Biochemist: The target is a peptidase S24/S26A/S26B/S26C domain-containing protein, or possibly one domain of it: MTNSNESGNFQQIDPYDFIMVPMLKRLQLGINNFSRSNIAEYIKIWHPSKLLKSDVTFAYQCTNDNLSPTVQDGDIMLIHPQNHAAIGNIVLFRTPIEIAFGKVIKTKVSVGIKNKVLEWQPGKNQDLGIIGKVVSVRRTF

The starting design is an 82-residue minibinder: METKKEAIIKLIKFYIVMVENSSAKDKEEMKKKAKKLLKELKKAKTKEEEDKVIEKFKELLESNPGLNNFTKSELEVIEKNQ

Predicted structure:
């Protein structure tokens, strides 16, 4: 009788390798988006990428079809704070009038962001307004 | 109830990650300044000390308005509500 699993050549899985990420209720201009009162719940992310910073990463549950089929109503988006993304990435971004999600696209002029209900092309010398990149989507069936 | 200090600490942490993941040419300098402000804010014991750090953060945010737009907006809301 052995006192360990060493003879089986197994590594023990760390049962504490997770982070807790706040899922925000709303994402809008004119509010403190990161306030405690704007947190619906915390979600647990097992074995997180080392690029995810636990105290700044946040989540949001998609409530529409504006990004379908890539992101569907009910999907939980995990957002990493950053101001840039590649063509095809899904991002959280702001315009002068709203905060929204969209896909980064190549336009005739340069680069823009669109979803099914809007297309954002910043003016010359304006950035895209990216707040964060959607780095994963969790869908429960 | 979340205090103004707690809210701004979270905002500076968010900003540091934004800068780290940016393409700004001076991002290492901006990051160093933001980290220093975070340390100073955590150590601040009086409202006057906190206000000094907040003014420095506002100055930092003016240095790259395109990158800093969202963070400026969040800070304005925090100050207005507190």
């Amino acid at each position: 009788m052995t006192n360990s699993n060493e003879s089986g050549n197994f590594q023990q899985i760390d049962p504490y390798d997770f982070i807790m990420v706040p899922m925000l209720k709303r994402l809008q201009l004119g509010i403190n988006n990161f306030s405690r009162s704007n947190i619906a719940e915390y979600i647990k992310i097992w074995h997180p990428s080392k690029l995810l910073k636990s105290d700044v990463t946040f989540a949001y549950q998609c409530t529409n079809d504006n990004l379908s089929p890539t992101v569907q109503d009910g999907d939980i988006m995990l957002i990493h704070p950053q101001n840039h993304a590649a063509i095809g990435n899904i991002v959280l971004f702001r315009t002068p009038i709203e905060i929204a999600f969209g896909k980064v696209i190549k336009t005739k002029v340069s680069v823009g962001i669109k979803n099914k209900v809007l297309e954002w092309q910043p003016g010359k010398n304006q950035d895209l307004g990216i707040i964060g990149k959607v780095v994963s989507v969790r869908r429960t069936f | 109830m979340e205090t103004k200090k707690e809210a701004i600490i979270k905002l500076i942490k968010f900003y540091i990650v934004m800068v780290e993941n940016s393409s700004a040419k001076d991002k290492e300098e901006m990051k160093k300044k933001a980290k220093k402000l975070l340390k100073e804010l955590k150590k601040a014991k009086t409202k006057e000390e906190e206000d000094k750090v907040i003014e420095k953060f506002k100055e930092l945010l003016e240095s790259n308005p395109g990158l800093n737009n969202f963070t400026k907006s969040e800070l304005e809301v925090i100050e207005k509500n507190q």

How does it sit?

Structural biologist: Mainly on its first and fourth helices. Binder Phe14, Val17, Met18 and Phe70 cover a hydrophobic target patch including Phe34, Pro81 and Ile131. Around it, binder Glu6 and Lys13 form salt bridges with target Arg36 and Asp55. All structures and binding effects here are computed, not measured.

Biochemist: The first variant takes binder Glu2, which rests against target Arg36, to Arg. Does it attach better?

Structural biologist: No, it is predicted to attach far less well, with no reliable placement. Facing arginine with another positive charge is a plausible cause.

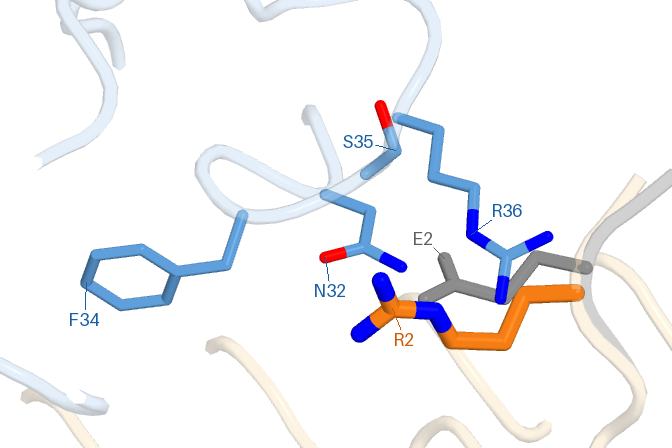
Glu2 to Arg near target Phe34 and Arg36, with the old side chain gray, the new one orange and target residues blue. Here and below, any dashes link polar atoms that lie close in one sampled model; the discussion ignores those that don't recur across predictions.

Biochemist: Do Val17 to Lys and Gly66 to Val disrupt association? The valine touches target Val56 and Pro81; the glycine grazes target Asp127.

Structural biologist: Yes, severely in the prediction, leaving the pose uncertain. Lysine may suit that nonpolar spot poorly, or the loop may need glycine's flexibility.

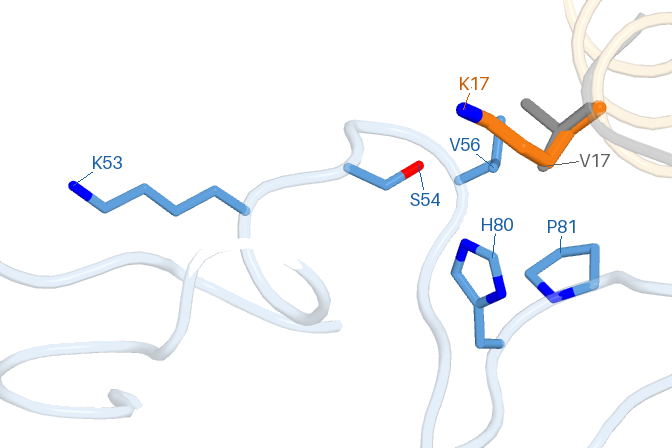
Val17 to Lys near target Val56, His80 and Pro81.

Biochemist: Lys10 to Trp with Glu74 to Val: stronger, weaker or unchanged? These hydrogen-bond to target Phe34 and Asn33, respectively.

Structural biologist: Predicted much weaker. Trp10 lies against target Phe34 and Val56, and Val74 against target Asn32, but the hydrogen bonds disappear, as does binder Lys13's salt bridge. The nonpolar contacts apparently cannot compensate.

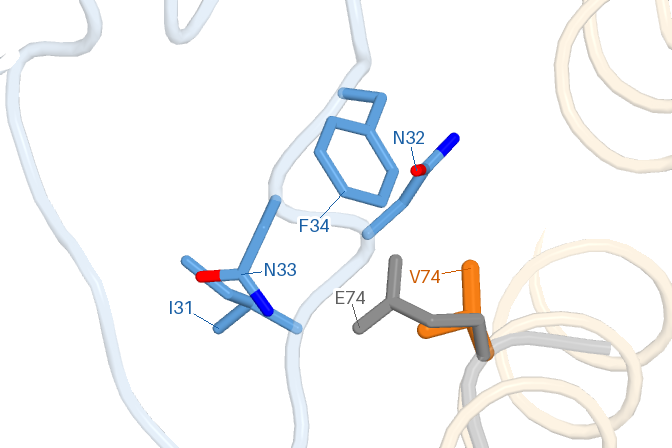
Glu74 to Val near target Asn32, Asn33 and Phe34.

Biochemist: Would Glu2 to Trp with Ser22 to His strengthen binding? Glu2 meets target Arg36, while Ser22 brushes target Asn83 and His84.

Structural biologist: No, modelled binding weakens sharply, without a dependable pose. Lost charge or added bulk could be responsible.

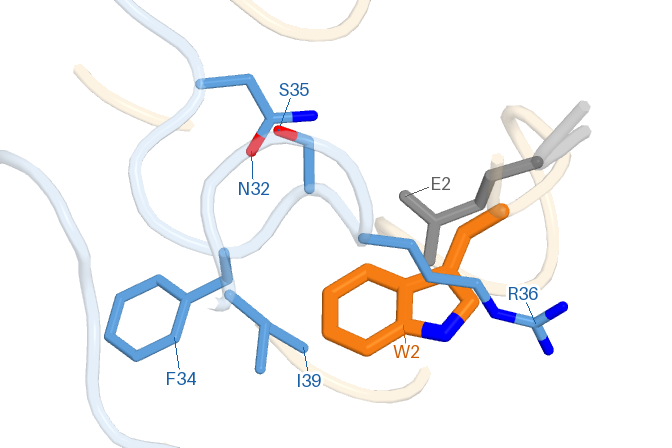
Glu2 to Trp near target Phe34, Ser35 and Arg36.

Biochemist: Met1 only skims target Arg36. How does Met1 to Gln compare with the parent?

Structural biologist: It is predicted to bind comparably, so the parent stays. Glutamine skims the same residue, suggesting this terminal side chain contributes little.

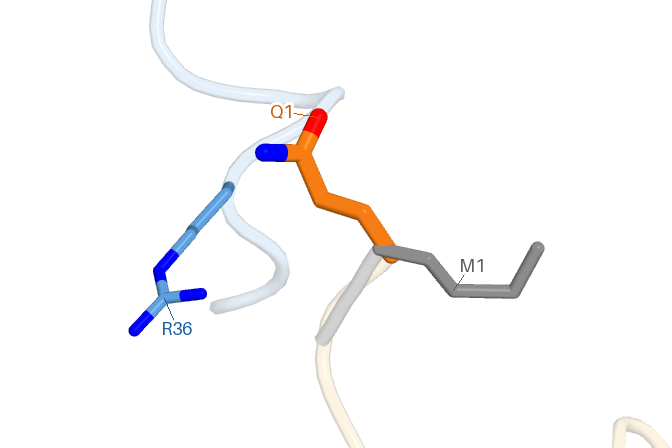
Met1 to Gln beside target Arg36.

Biochemist: What is the expected effect of Glu74 to His? The glutamate hydrogen-bonds to both backbone and side chain of target Asn33.

Structural biologist: Greatly diminished binding is expected, and no clear pose emerges. A histidine ring probably cannot reproduce the carboxylate's paired bonds.

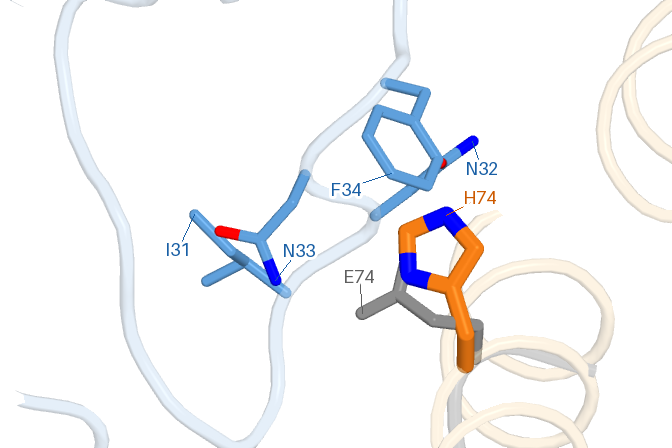
Glu74 to His near target Asn32 and Asn33, with the variant laid onto the parent's pose.

Biochemist: Phe70 nestles against target Phe34, Arg94 and Ile131. Does Phe70 to Tyr attach better?

Structural biologist: No, far less well in the model. Tyrosine keeps target Arg94 and Ile131 but loses Phe34. Binder Lys10 and Asn21 lose hydrogen bonds, and Lys10 ends up near the like-charged target Arg36. The extra hydroxyl seemingly shifts the whole fit.

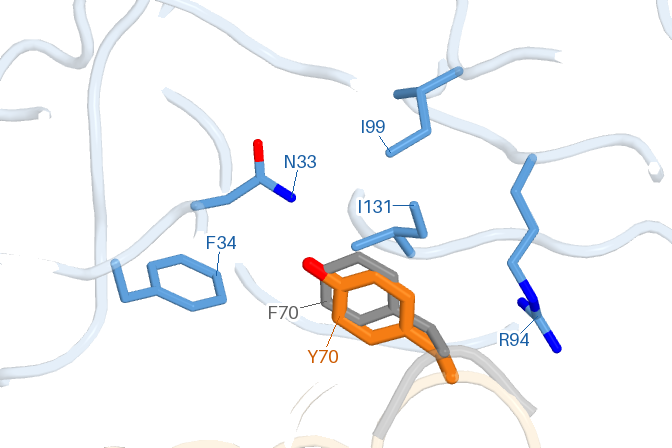
Phe70 to Tyr among target Phe34, Arg94, Ile99 and Ile131.

Biochemist: Do Phe14 to Gly and Val17 to Leu disrupt association? Phe14 covers target Phe34, Pro81 and Ile131; Val17 meets target Val56 and Pro81.

Structural biologist: Yes, the predicted disruption is large and the placement uncertain. Glycine probably leaves a cavity and loosens the helix, though leucine may contribute too.

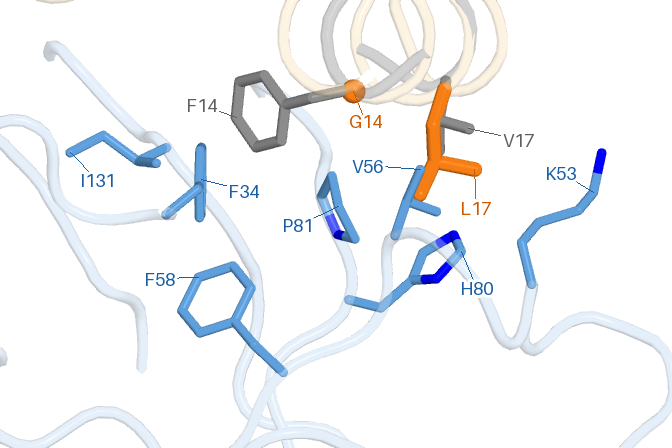
Phe14 to Gly and Val17 to Leu near target Phe34, Val56, Pro81 and Ile131, laid onto the parent's pose.

Biochemist: Where does Glu74 to Lys fall: stronger, weaker or unchanged? It replaces the hydrogen-bonding partner of target Asn33.

Structural biologist: Much weaker by prediction, with no settled pose. Lysine cannot accept hydrogen bonds as glutamate does, which likely matters here.

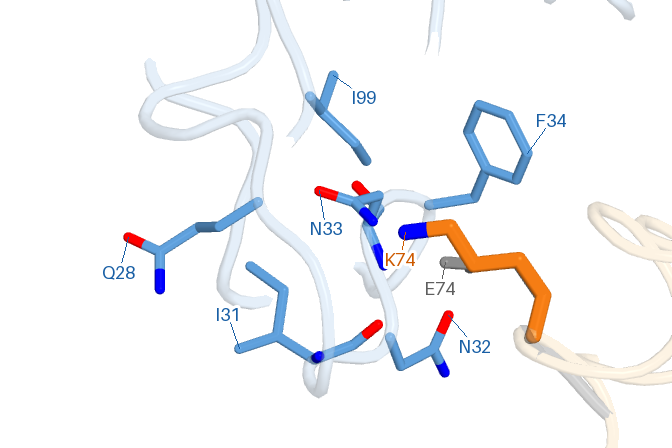
Glu74 to Lys near target Asn32 and Asn33, laid onto the parent's pose.

Biochemist: Ala7, in the first helix, hardly reaches target Asn32. Would Ala7 to Gln strengthen binding?

Structural biologist: Yes, computed binding gets stronger, and this becomes the parent. Glutamine hydrogen-bonds to target Asn32, its longer polar side chain apparently spanning a gap alanine cannot.

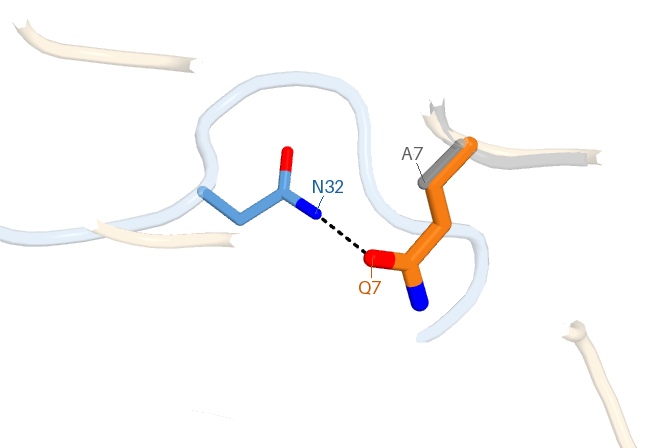
Ala7 to Gln beside target Asn32.

Biochemist: How does Glu2 to Asp with Gly66 to Lys compare with this parent? Glu2 now hydrogen-bonds to the backbone of target Arg36; Gly66 grazes target Asp127.

Structural biologist: It is predicted to bind far worse. Asp2 keeps that bond and adds a salt bridge with Arg36, and Lys66 touches target Asn125, but binder Lys10 loses its bond to target Phe34. The shorter acid or the lost glycine might shift the binder.

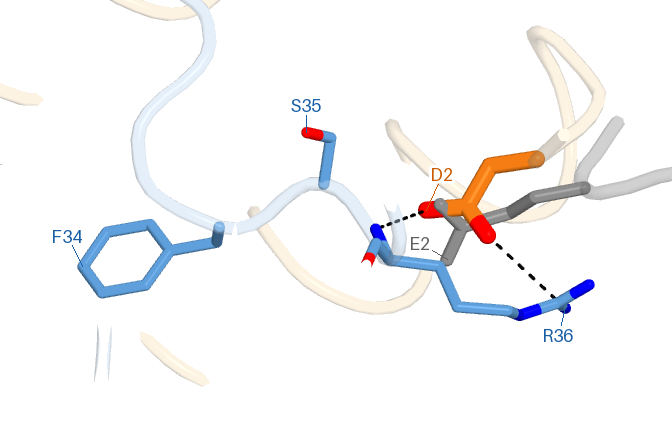
Glu2 to Asp beside target Phe34, Ser35 and Arg36.

Biochemist: What should we expect from Glu2 to Gly with Glu74 to Ile? The glutamates hydrogen-bond to target Arg36 and Asn33, respectively.

Structural biologist: Binding is expected to fall steeply, with no trustworthy pose. Neither new side chain can hydrogen-bond, so two likely anchors go together.

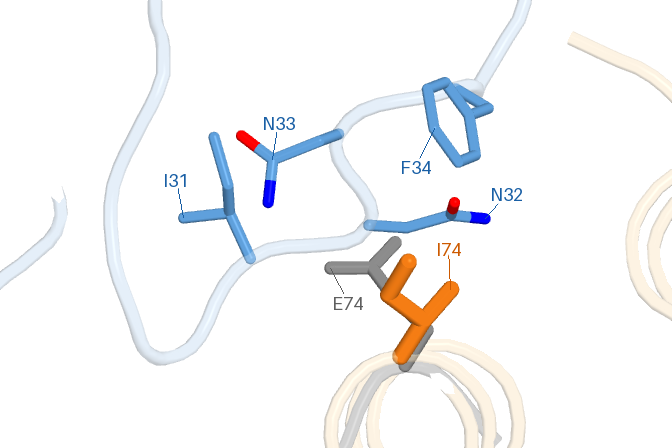
Glu74 to Ile near target Asn32 and Asn33, laid onto the parent's pose.

Biochemist: Ser73, in the fourth helix, lightly touches target Arg94. Does Ser73 to Asn attach better?

Structural biologist: No, it is predicted to attach less well. Asparagine makes the same marginal contact, so the contacts don't explain the loss.

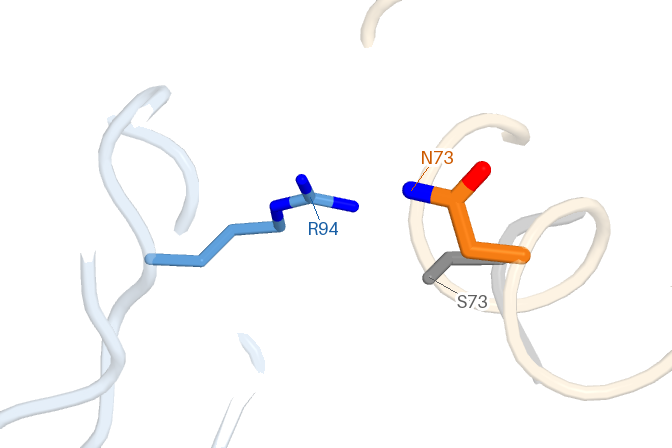
Ser73 to Asn beside target Arg94.

Biochemist: Does Met18 to Trp disrupt association? In this parent, methionine lies against target Gln82, Asn83 and Ile131.

Structural biologist: No, modelled association improves, giving a new parent. Tryptophan keeps those contacts, adds target Pro81 and hydrogen-bonds to the backbone of target Ile130, although binder Leu67 leaves target Asn83. A ring with a hydrogen-bond donor seems to suit this partly polar site.

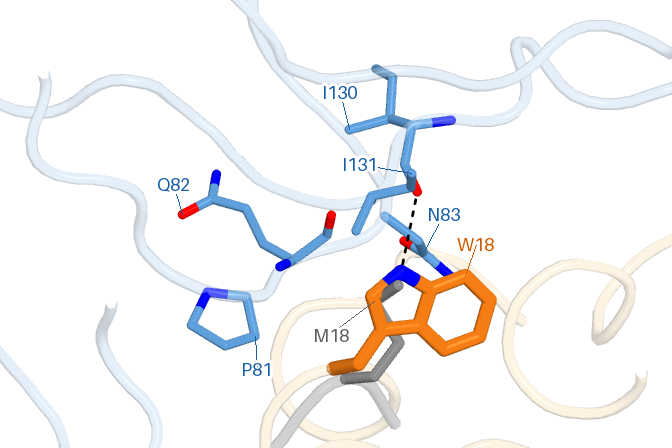
Met18 to Trp among target Pro81, Gln82, Asn83, Ile130 and Ile131.

Biochemist: Is Glu2 to Lys stronger, weaker or unchanged? Glu2 still bonds to the backbone of target Arg36.

Structural biologist: Predicted far weaker, with the placement unresolved. As with arginine, lost hydrogen bonding and charge repulsion are plausible causes.

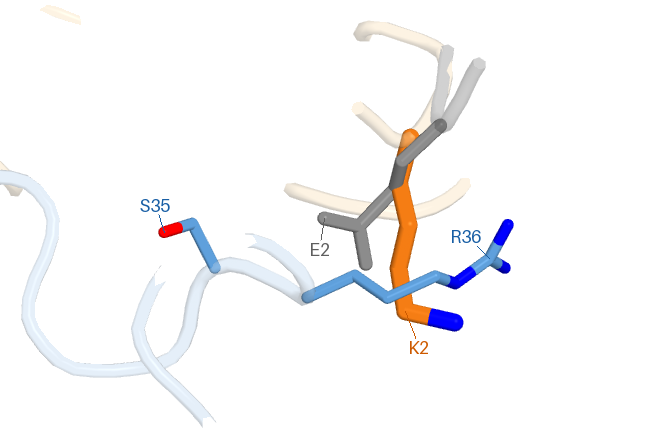
Glu2 to Lys near target Ser35 and Arg36, laid onto the parent's pose.

Biochemist: Would Trp18 to Tyr strengthen binding? Tryptophan spans target Pro81 to Asn83 and Ile131, and bonds to Ile130.

Structural biologist: No, predicted binding stays about the same, and tryptophan is kept. Tyrosine makes the same contacts, including the backbone bond, presumably through its hydroxyl. Gains and losses elsewhere seem to balance.

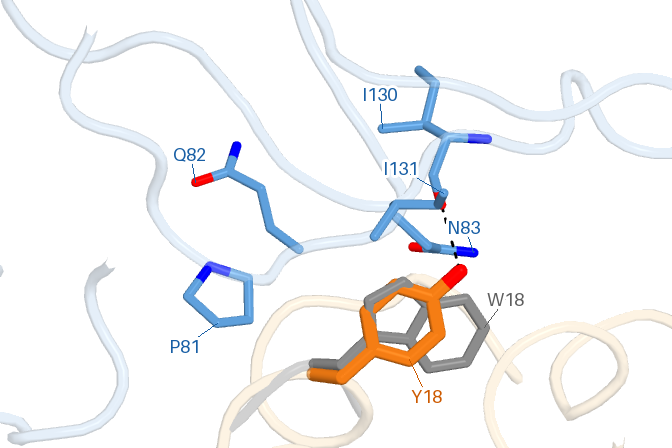
Trp18 to Tyr among target Pro81, Gln82, Asn83, Ile130 and Ile131.

Biochemist: How does Trp18 to His with Val77 to Ala compare with the parent? Trp18 holds that same site, and Val77 contacts target Gly30, Ile31 and Asn32.

Structural biologist: It is predicted to bind better, and both replacements carry forward. Histidine preserves tryptophan's contacts and bond, alanine keeps target Ile31 and Asn32, and binder Leu67 regains target Asn83. Binder Asn21 and Asn69 each lose a backbone bond. Smaller side chains may ease the fit, but neither replacement can be credited alone.

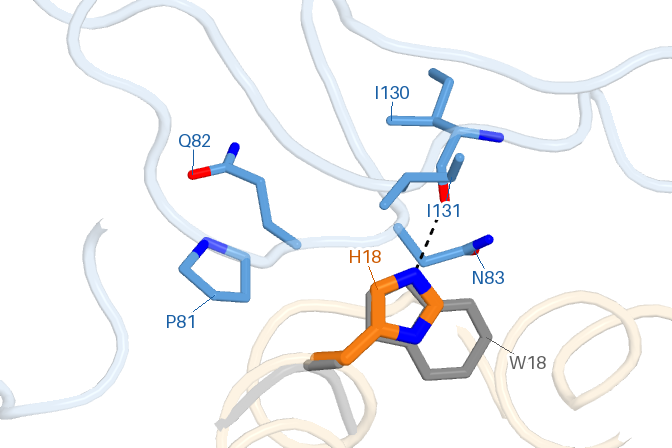
Trp18 to His among target Pro81, Gln82, Asn83, Ile130 and Ile131.

Biochemist: What is the expected effect of His18 to Met? Histidine sits against target Pro81 to Asn83 and Ile131, bonded to Ile130.

Structural biologist: A large drop in binding is expected. Methionine touches the same surface but loses the Ile130 bond, and binder Asn21 loses its backbone-to-backbone bonds with target Asn83 and His84. This supports a need for a hydrogen-bonding ring at 18.

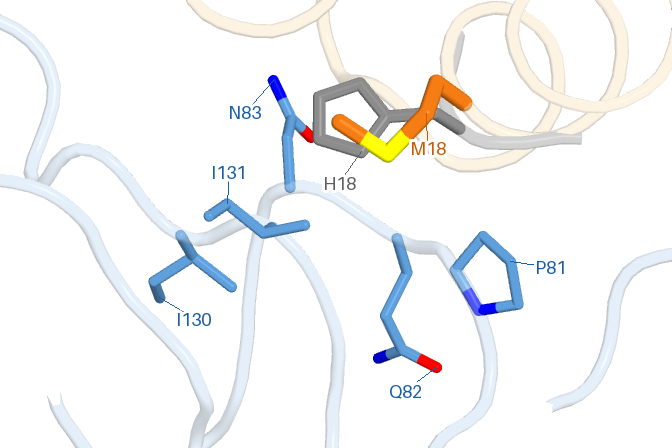
His18 to Met among target Pro81, Gln82, Asn83, Ile130 and Ile131.

Biochemist: Which design is best overall?

Structural biologist: The one with Ala7 to Gln, Met18 to His and Val77 to Ala, predicted to bind far better than the start, with a confidently modelled interface: METKKEQIIKLIKFYIVHVENSSAKDKEEMKKKAKKLLKELKKAKTKEEEDKVIEKFKELLESNPGLNNFTKSELEAIEKNQ

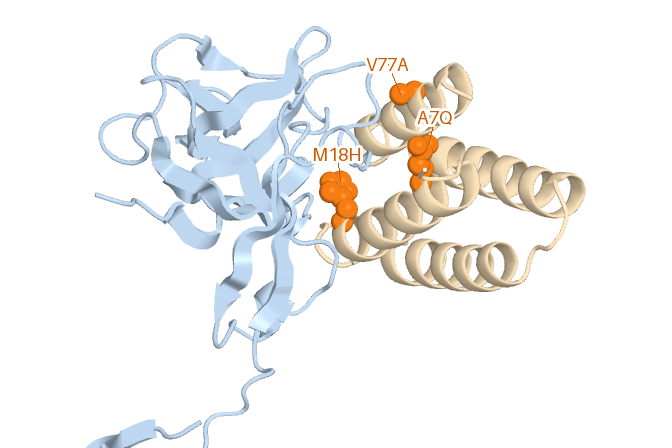
The final complex, with the target pale blue, the binder pale orange and side chains differing from the start as orange spheres.

Biochemist: So what does this target want from a binder?

Structural biologist: The predictions favor a hydrophobic core of binder Phe14, Val17 and Phe70 over target Phe34, Pro81 and Ile131, though only Phe70 is varied alone. At binder position 18 they favor histidine, tryptophan or tyrosine, each able to bond to the backbone of target Ile130.

Around that core, they favor binder Glu2 at target Arg36 and Glu74 at target Asn33, with binder Lys10, Lys13 and Asn21 retaining their polar contacts. Gln7 helps when introduced, although its bond to target Asn32 is not evident in the final model, and a small residue at 77 fits alongside His18.

They disfavor positive charge at 2 or 74, histidine at 74, tyrosine at 70, asparagine at 73 and methionine at 18. Replacing Gly66 also looks risky, though that evidence comes only from paired replacements.